Interviewer: The target is a STAS-like domain-containing protein from Neisseriales: MKMISIAKDFTDTPAGRFGDYSGSKFRDSLLIPALQDNDTVTVDLSDVIGFGSSFLEEAFGGLIRGGFTEDELKKSLKITGGLSVYTSRIWQYISDAERRRRA

The starting nanobody, numbered sequentially along its chain, is: QVQLQESGGGLVQAGGSLRLSCAASGRTLDDYSFGWFRQAPGTEREFVAAIRWETGVTYYADSVKGRFTISIDKAKNTVYLQMNSLKPEDTAVYYCAANEGFRFRRRMKYWGQGTQVTVSS

Computed backbone of the complex, before any changes:
């Protein structure tokens, strides 16, 4: 099992889709490598000021665009900490991206 | 479960091109990722390129990016590696490999026998 703390391992002020503290940077630098190297990855949302939809959609919906499928993410990706609304949005973004991929 | 057979290796001059093929057999390949790895004598096997069968998404090692292209032909159950602008340092045995899910870095479960690529200067 691998743990990633967004606040500790990336930034406590993530924002946007592109750039140094963005969803694509988090996805490409931390999240995809961890998912490649581990059977399960837990992402801890604690201690982050807040999450914008652009950050969450690019980081997590972007996993589908990066080659993962929703079914395998349900087995390998866990979200903990922070507000439960962020966890719900993350899984909705993954589901939405999967639907767009299949269309 | 998945069986892999490489072909297309050989001798080529520096600057030339070569296409490797990997014939895959097994039940459903949709859940698999495929990759090419290479090993020169006295070195560890290194990642070259990967593709997710279902989505077509690709990844490349920095040393080959822009020169090599991985692709698939689903009708033929075949993975290709197009190698352009070849250099002597590309000389190696090239292996096709596969794994369930989108995992290609180091934990490939299925391997072919390898095909030799030799690039002369």
């Amino acid at each position: 099992m691998k743990m990633i703390s967004i606040a500790k391992d990336f930034t406590d002020t993530p924002a946007g889709r592109f750039g140094d503290y963005s969803g694509s940077k988090f996805r490409d630098s931390l999240l995809i490598p961890a998912l490649q190297d581990n059977d399960t990855v837990t992402v801890d949302l604690s201690d982050v000021i807040g999450f914008g939809s652009s950050f969450l959609e690019e980081a997590f919906g972007g996993l589908i665009r990066g080659g993962f499928t929703e079914d395998e993410l349900k087995k390998s990706l866990k979200i903990t900490g922070g507000l439960s609304v962020y966890t719900s949005r993350i899984w909705q973004y993954i589901s939405d991206a999967e639907r767009r991929r299949r269309a | 479960q998945v069986q892999l057979q490489e072909s297309g290796g050989g001798l080529v001059q520096a600057g030339g091109s070569l296409r490797l093929s990997c014939a895959a057999s097994g039940r459903t390949l949709d859940d698999y990722s495929f990759g090419w790895f290479r090993q020169a004598p006295g070195t560890e096997r290194e990642f070259v390129a990967a593709i997710r069968w279902e989505t077509g998404v690709t990844y490349y090692a920095d040393s080959v990016k822009g020169r090599f292209t991985i692709s698939i032909d689903k009708a033929k159950n075949t993975v290709y590696l197009q190698m352009n602008s070849l250099k002597p340092e590309d000389t190696a045995v090239y292996y096709c490999a596969a794994n369930e899910g989108f995992r290609f870095r180091r934990r490939m479960k299925y391997w072919g026998q390898g095909t030799q690529v030799t690039v002369s200067s």

Designer: All structures and binding outcomes here are computed, not measured.

Interviewer: What does Y59F/R103Q/F104L do?

Designer: It is predicted to destabilize the complex, so the parent sequence stays. In the parent, CDR2's Tyr59 hydrogen-bonds to the target's Gly66 backbone, while in CDR3 Arg103 forms a salt bridge with target Asp39 and Phe104 rests against target Gln36. The mutant cannot be placed reliably, and no single substitution can be blamed.

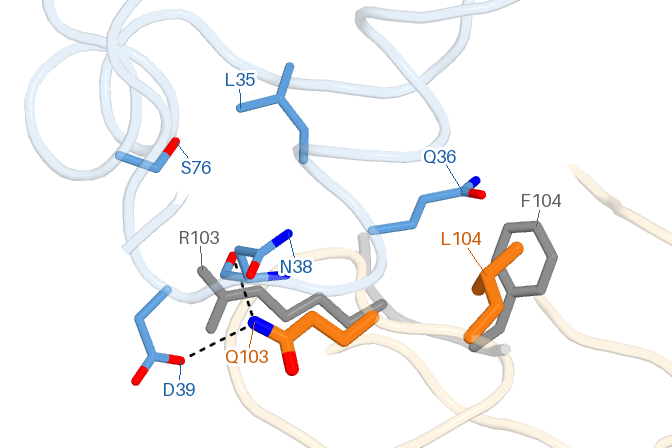
R103Q and F104L near target Gln36 and Asp39, with old side chains gray, new ones orange and target residues blue. Dashes in these pictures mark polar contacts in a single prediction; the description keeps to bonds found in a majority of the models.

Interviewer: And R103Y?

Designer: Predicted stability is about the same, and we keep arginine. Tyrosine gives up the salt bridge and the hydrogen bonds to the target's Asn38 and Asp39 backbone, but lies against Leu35 and Gln36. That packing may offset the lost polar contacts.

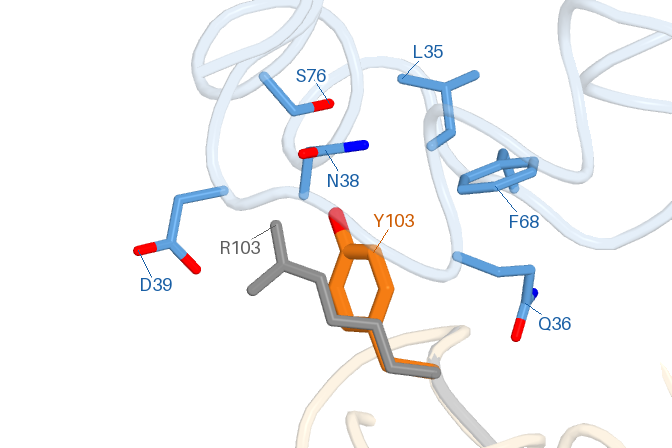
R103Y with target Leu35, Gln36, Asn38 and Asp39.

Interviewer: What about T58A/F102M?

Designer: This pair is predicted to stabilize the complex and becomes the parent sequence. Position 58 in CDR2 makes no steady contact either way. In CDR3, Met102 covers target Gly67 and Phe68 as phenylalanine did, without its backbone hydrogen bond to Gln36. Binder Tyr59 gains contact with Ile32, and binder Arg105 a hydrogen bond to Gln36, while Arg52 and Arg103 lose hydrogen bonds to the target backbone. Flexible methionine may let the interface resettle, but neither substitution is isolated.

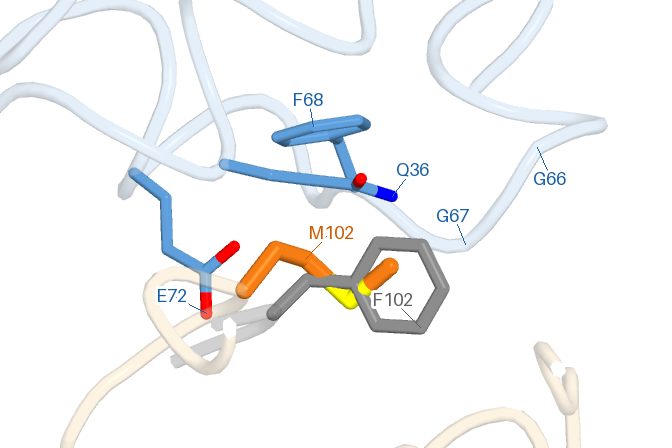
F102M with target Gln36, Gly67 and Phe68.

Interviewer: How does T55Y fare?

Designer: It is predicted to stabilize the complex greatly, and is carried forward. This CDR2 threonine touched target Gly67 and Arg101. Tyrosine keeps both, reaches Thr69 and hydrogen-bonds to Arg101. Binder Arg52 regains its bond to the Gly67 backbone, though binder Glu54 loses its salt bridge to Arg101. A broad ring with a polar tip probably suits this patch.

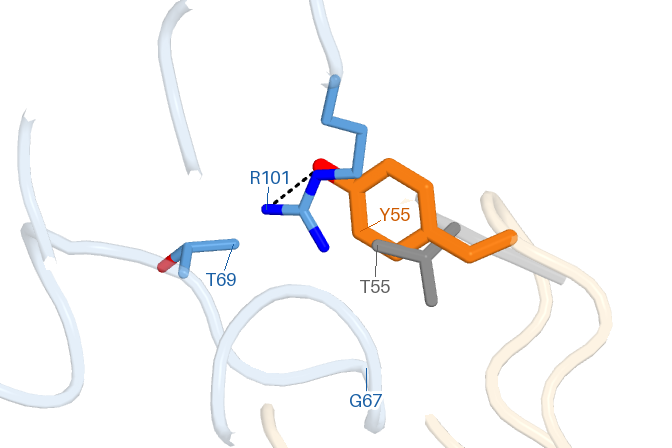
T55Y with target Gly67, Thr69 and Arg101.

Interviewer: What happens with Y59H/G101F/R106S?

Designer: Strong destabilization is predicted, so we discard it. The substitutions replace Tyr59, add bulk at a CDR3 glycine grazing target Glu72, and remove Arg106's salt bridge to target Asp37. Any could matter, and there is no dependable model to separate them.

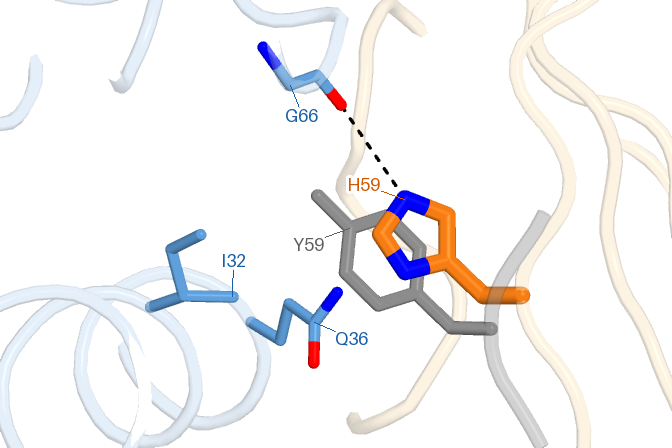
Y59H with target Ile32, Gln36 and Gly66.

Interviewer: And Y55F/Y59F?

Designer: The complex is predicted to be greatly destabilized, and both tyrosines stay. Phe55 retains the packing but loses the hydrogen bond to target Arg101. Phe59 loses the bond to Gly66 and only brushes Ile32, Gln36 and Gly66. Since just the hydroxyls are removed, at least one apparently matters.

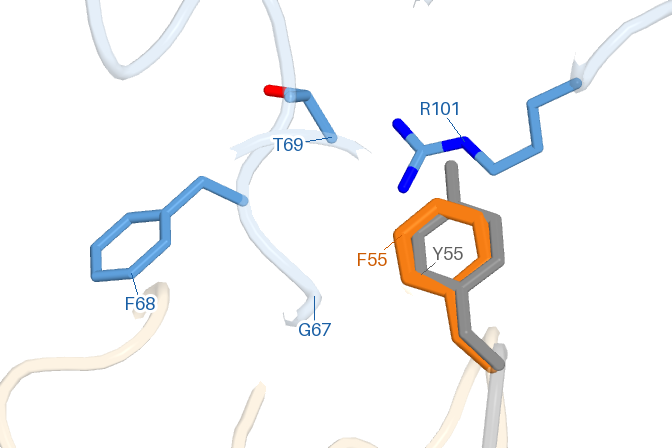
Y55F with target Gly67, Thr69 and Arg101.

Interviewer: What does Y59L do?

Designer: Alone, it is predicted to destabilize the complex severely, and is dropped. No reliable binding arrangement emerges. Leucine is hydrophobic, but cannot reproduce tyrosine's combination of a ring against target Ile32 and a hydrogen bond to Gly66.

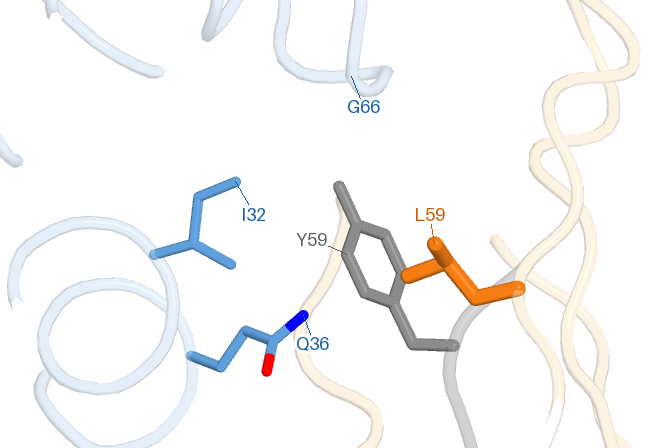
Y59L with target Ile32, Gln36 and Gly66.

Interviewer: How about M102Y/R105L?

Designer: We keep the parent, as this is predicted to destabilize the complex sharply. The mutant's position on the target is uncertain. Tyrosine might crowd Met102's place against target Gly67 and Phe68, while leucine cannot make the side-chain hydrogen bond that CDR3's Arg105 offers Gln36.

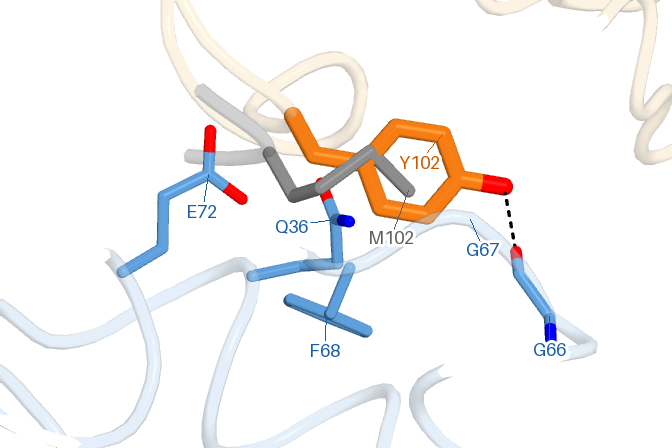
M102Y with target Gly67, Phe68 and Glu72.

Interviewer: And R52K/Y55W?

Designer: A large destabilization is predicted, so neither is kept. In CDR2, Lys52 preserves arginine's hydrogen bond to target Gly67 but not its salt bridge to Glu72. Trp55 touches only Arg101, without a hydrogen bond. Binder Met102 gains a backbone bond to Glu72, but binder Arg106 loses its salt bridge to Asp37. Matching charge and aromatic character appears insufficient here.

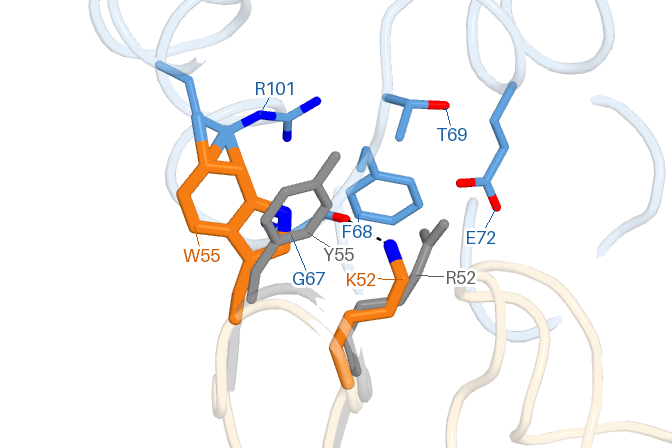
R52K and Y55W with target Gly67, Glu72 and Arg101.

Interviewer: What comes of Y55L/F104H/R105S?

Designer: It is predicted to destabilize the complex heavily and is set aside, with no trustworthy placement. Tyr55's ring and hydroxyl go, along with the Phe104 and Arg105 side chains that rest on target Gln36. Two separate patches change, so the cause is unresolved.

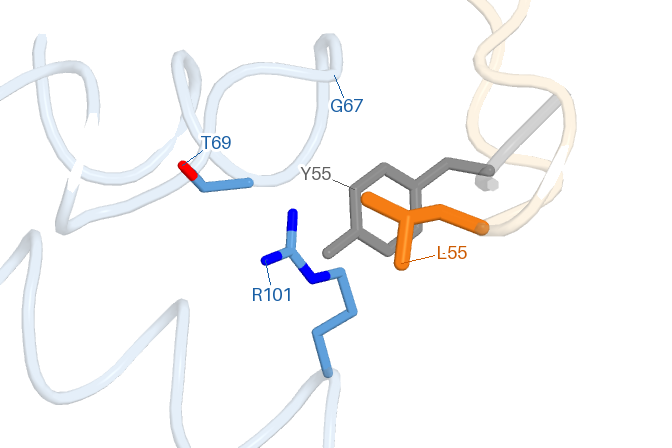
Y55L with target Gly67, Thr69 and Arg101.

Interviewer: What about R103K?

Designer: Predicted stability is essentially unchanged, and the parent stands. Lysine trades the salt bridge with target Asp39 for hydrogen bonds to the Leu35 and Asn38 backbone. Binder Arg107 picks up a salt bridge to Asp39, while Phe104 loses its backbone bond to Gln36. As with tyrosine, position 103 seems able to exchange one set of contacts for another.

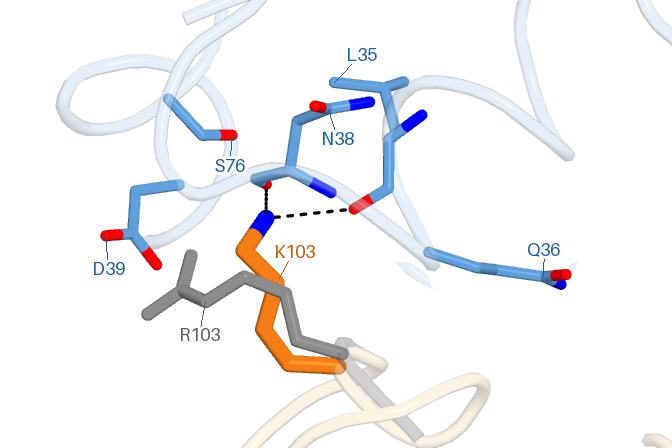
R103K with target Leu35, Asn38 and Asp39.

Interviewer: And Y55D/R105N?

Designer: These are predicted to destabilize the complex greatly, and we leave them out. Although the binding arrangement is unclear, aspartate could in principle pair with target Arg101. It lacks tyrosine's reach and surface, however, and asparagine may be too short to replace Arg105 along Gln36 and Asp37.

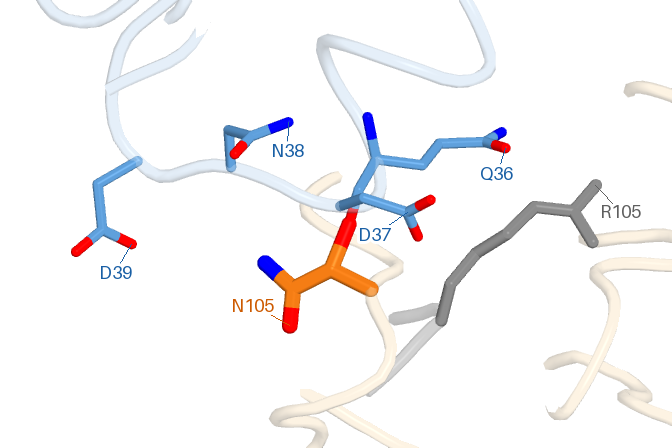
R105N with target Gln36 and Asp37.

Interviewer: How does Y59Q do?

Designer: Severe destabilization is predicted, so Tyr59 remains. The mutant finds no convincing placement. Glutamine can donate hydrogen bonds, but probably cannot both reach target Gly66 and cover Ile32. Together with leucine, it suggests that neither polarity nor hydrophobicity alone is enough.

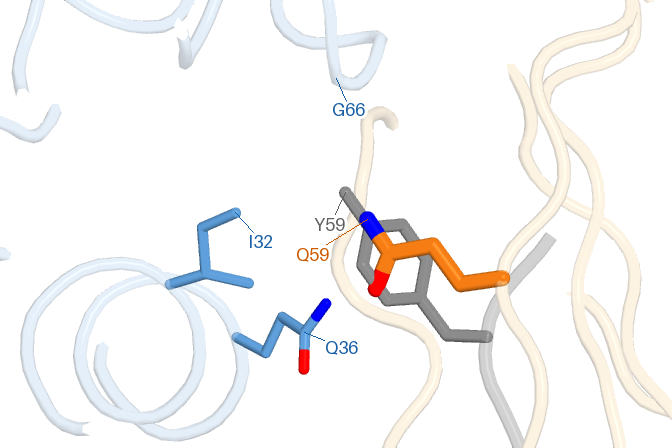
Y59Q with target Ile32, Gln36 and Gly66.

Interviewer: What does D30S/D31T/R107G do?

Designer: It is predicted to stabilize the complex and becomes the parent sequence. None of the replaced residues, two in CDR1 and one in CDR3, holds a steady contact, and afterward only Thr31 grazes target Glu72. Removing negative charge near that glutamate might help, but the contacts do not explain the gain.

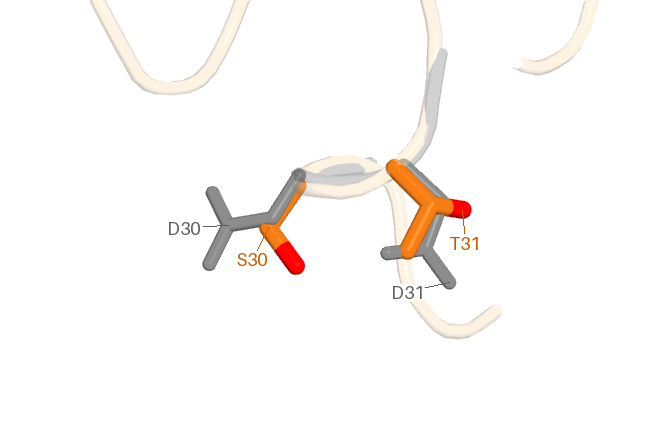
D30S and D31T, with no target residue close enough to be drawn.

Interviewer: And T31L/Y55W/Y59K?

Designer: The prediction is a strongly destabilized complex, so the parent is retained. No credible arrangement is found. Losing the tyrosines that hydrogen-bond to target Arg101 and Gly66 seems a likelier cause than changing Thr31's glancing contact.

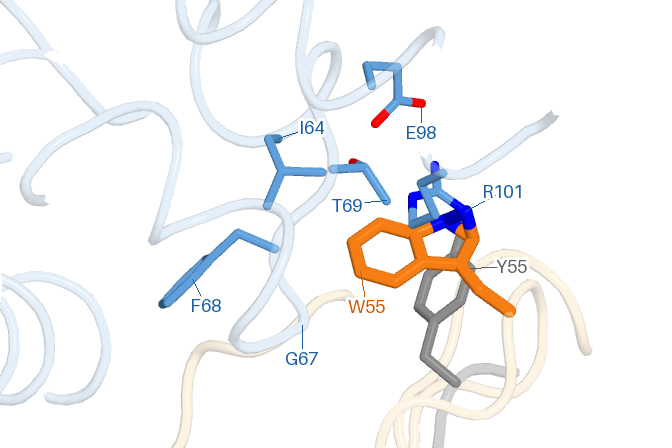
Y55W with target Gly67, Thr69 and Arg101.

Interviewer: What happens with R52Y?

Designer: This substitution is predicted to destabilize the complex greatly and is not kept. The mutant cannot be positioned with confidence. Arginine links the target's Gly67 backbone and Glu72, and neutral tyrosine cannot form that salt bridge, which the lysine mutant also lost.

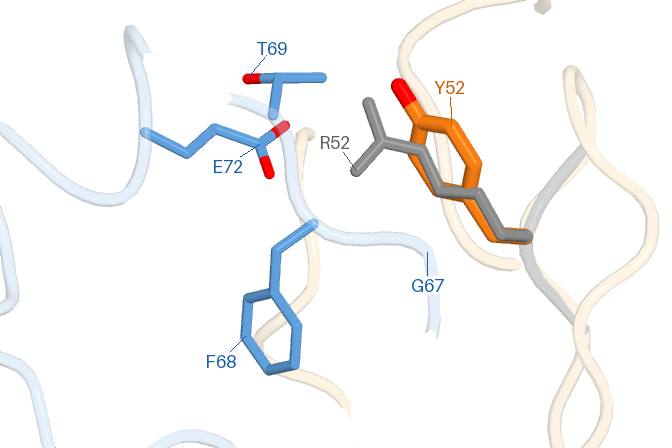
R52Y laid onto the earlier design's pose, with target Gly67, Phe68, Thr69 and Glu72.

Interviewer: How about T31D/M102P?

Designer: It is predicted to destabilize the complex substantially, so we drop it. Asp31 still skims target Glu72, restoring a like charge nearby. Pro102 touches Phe68 and Glu72 but leaves Gly67, as does binder Tyr55, although Arg52 now leans on it. Proline's rigidity may distort CDR3, but the two effects cannot be separated.

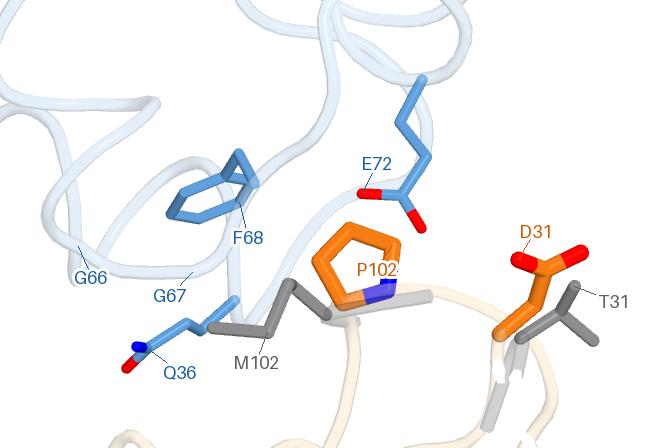
T31D and M102P with target Gly67, Phe68 and Glu72.

Interviewer: And F104Q?

Designer: The complex is predicted to be greatly destabilized, and Phe104 stays. The parent both lies against target Gln36 and pairs backbones with it here, whereas the mutant has no reliable placement. Glutamine has the same backbone groups, so the ring probably supplies packing or holds the loop in shape.

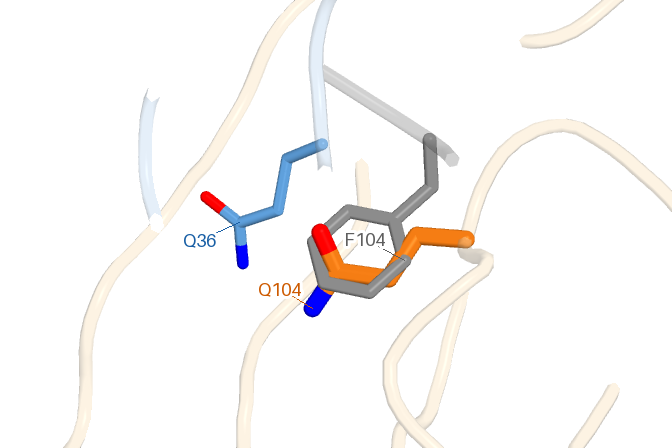
F104Q with target Gln36.

Interviewer: Which design is best overall?

Designer: The one carrying D30S/D31T/T55Y/T58A/F102M/R107G. It has a confidently modelled interface and is predicted to form a far more stable complex than the starting nanobody: QVQLQESGGGLVQAGGSLRLSCAASGRTLSTYSFGWFRQAPGTEREFVAAIRWEYGVAYYADSVKGRFTISIDKAKNTVYLQMNSLKPEDTAVYYCAANEGMRFRRGMKYWGQGTQVTVSS

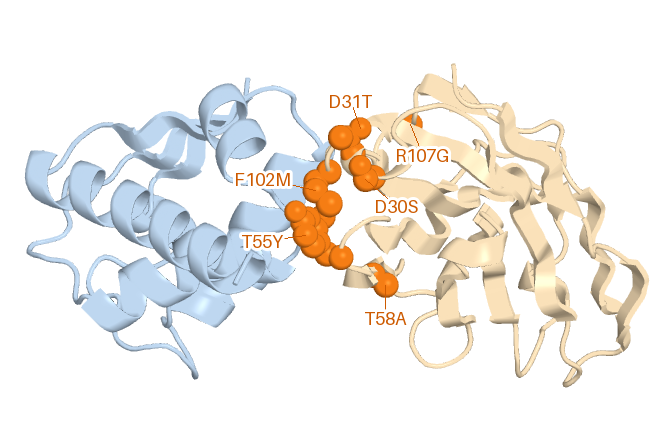
The final complex, with the target pale blue, the binder pale orange and side chains that differ from the start as orange spheres.

Interviewer: What does this target want from a binder?

Designer: The predictions favor two anchoring patches. In CDR2, they favor Arg52 linking the target's Gly67 and Glu72, Tyr55 against Gly67 and Arg101, and Tyr59 spanning Ile32 and Gly66, with both tyrosines making hydrogen bonds. Val57 adds contact with the target's glycines.

In CDR3, they favor Met102 over the target's Gly67 and Phe68, followed by aromatic Phe104 and long, polar Arg105, both pairing backbones with Gln36 on the target's helix. Arg106 contacts Asp37, and position 103 tolerates arginine, lysine or tyrosine. The support for positions 102, 105 and 106 comes only from combined substitutions.

The predictions disfavor replacing Arg52, Tyr59 or Phe104, or removing both tyrosine hydroxyls. Every mutant replacing Tyr55 or Arg105 also fares much worse, as does proline at 102 combined with aspartate at 31.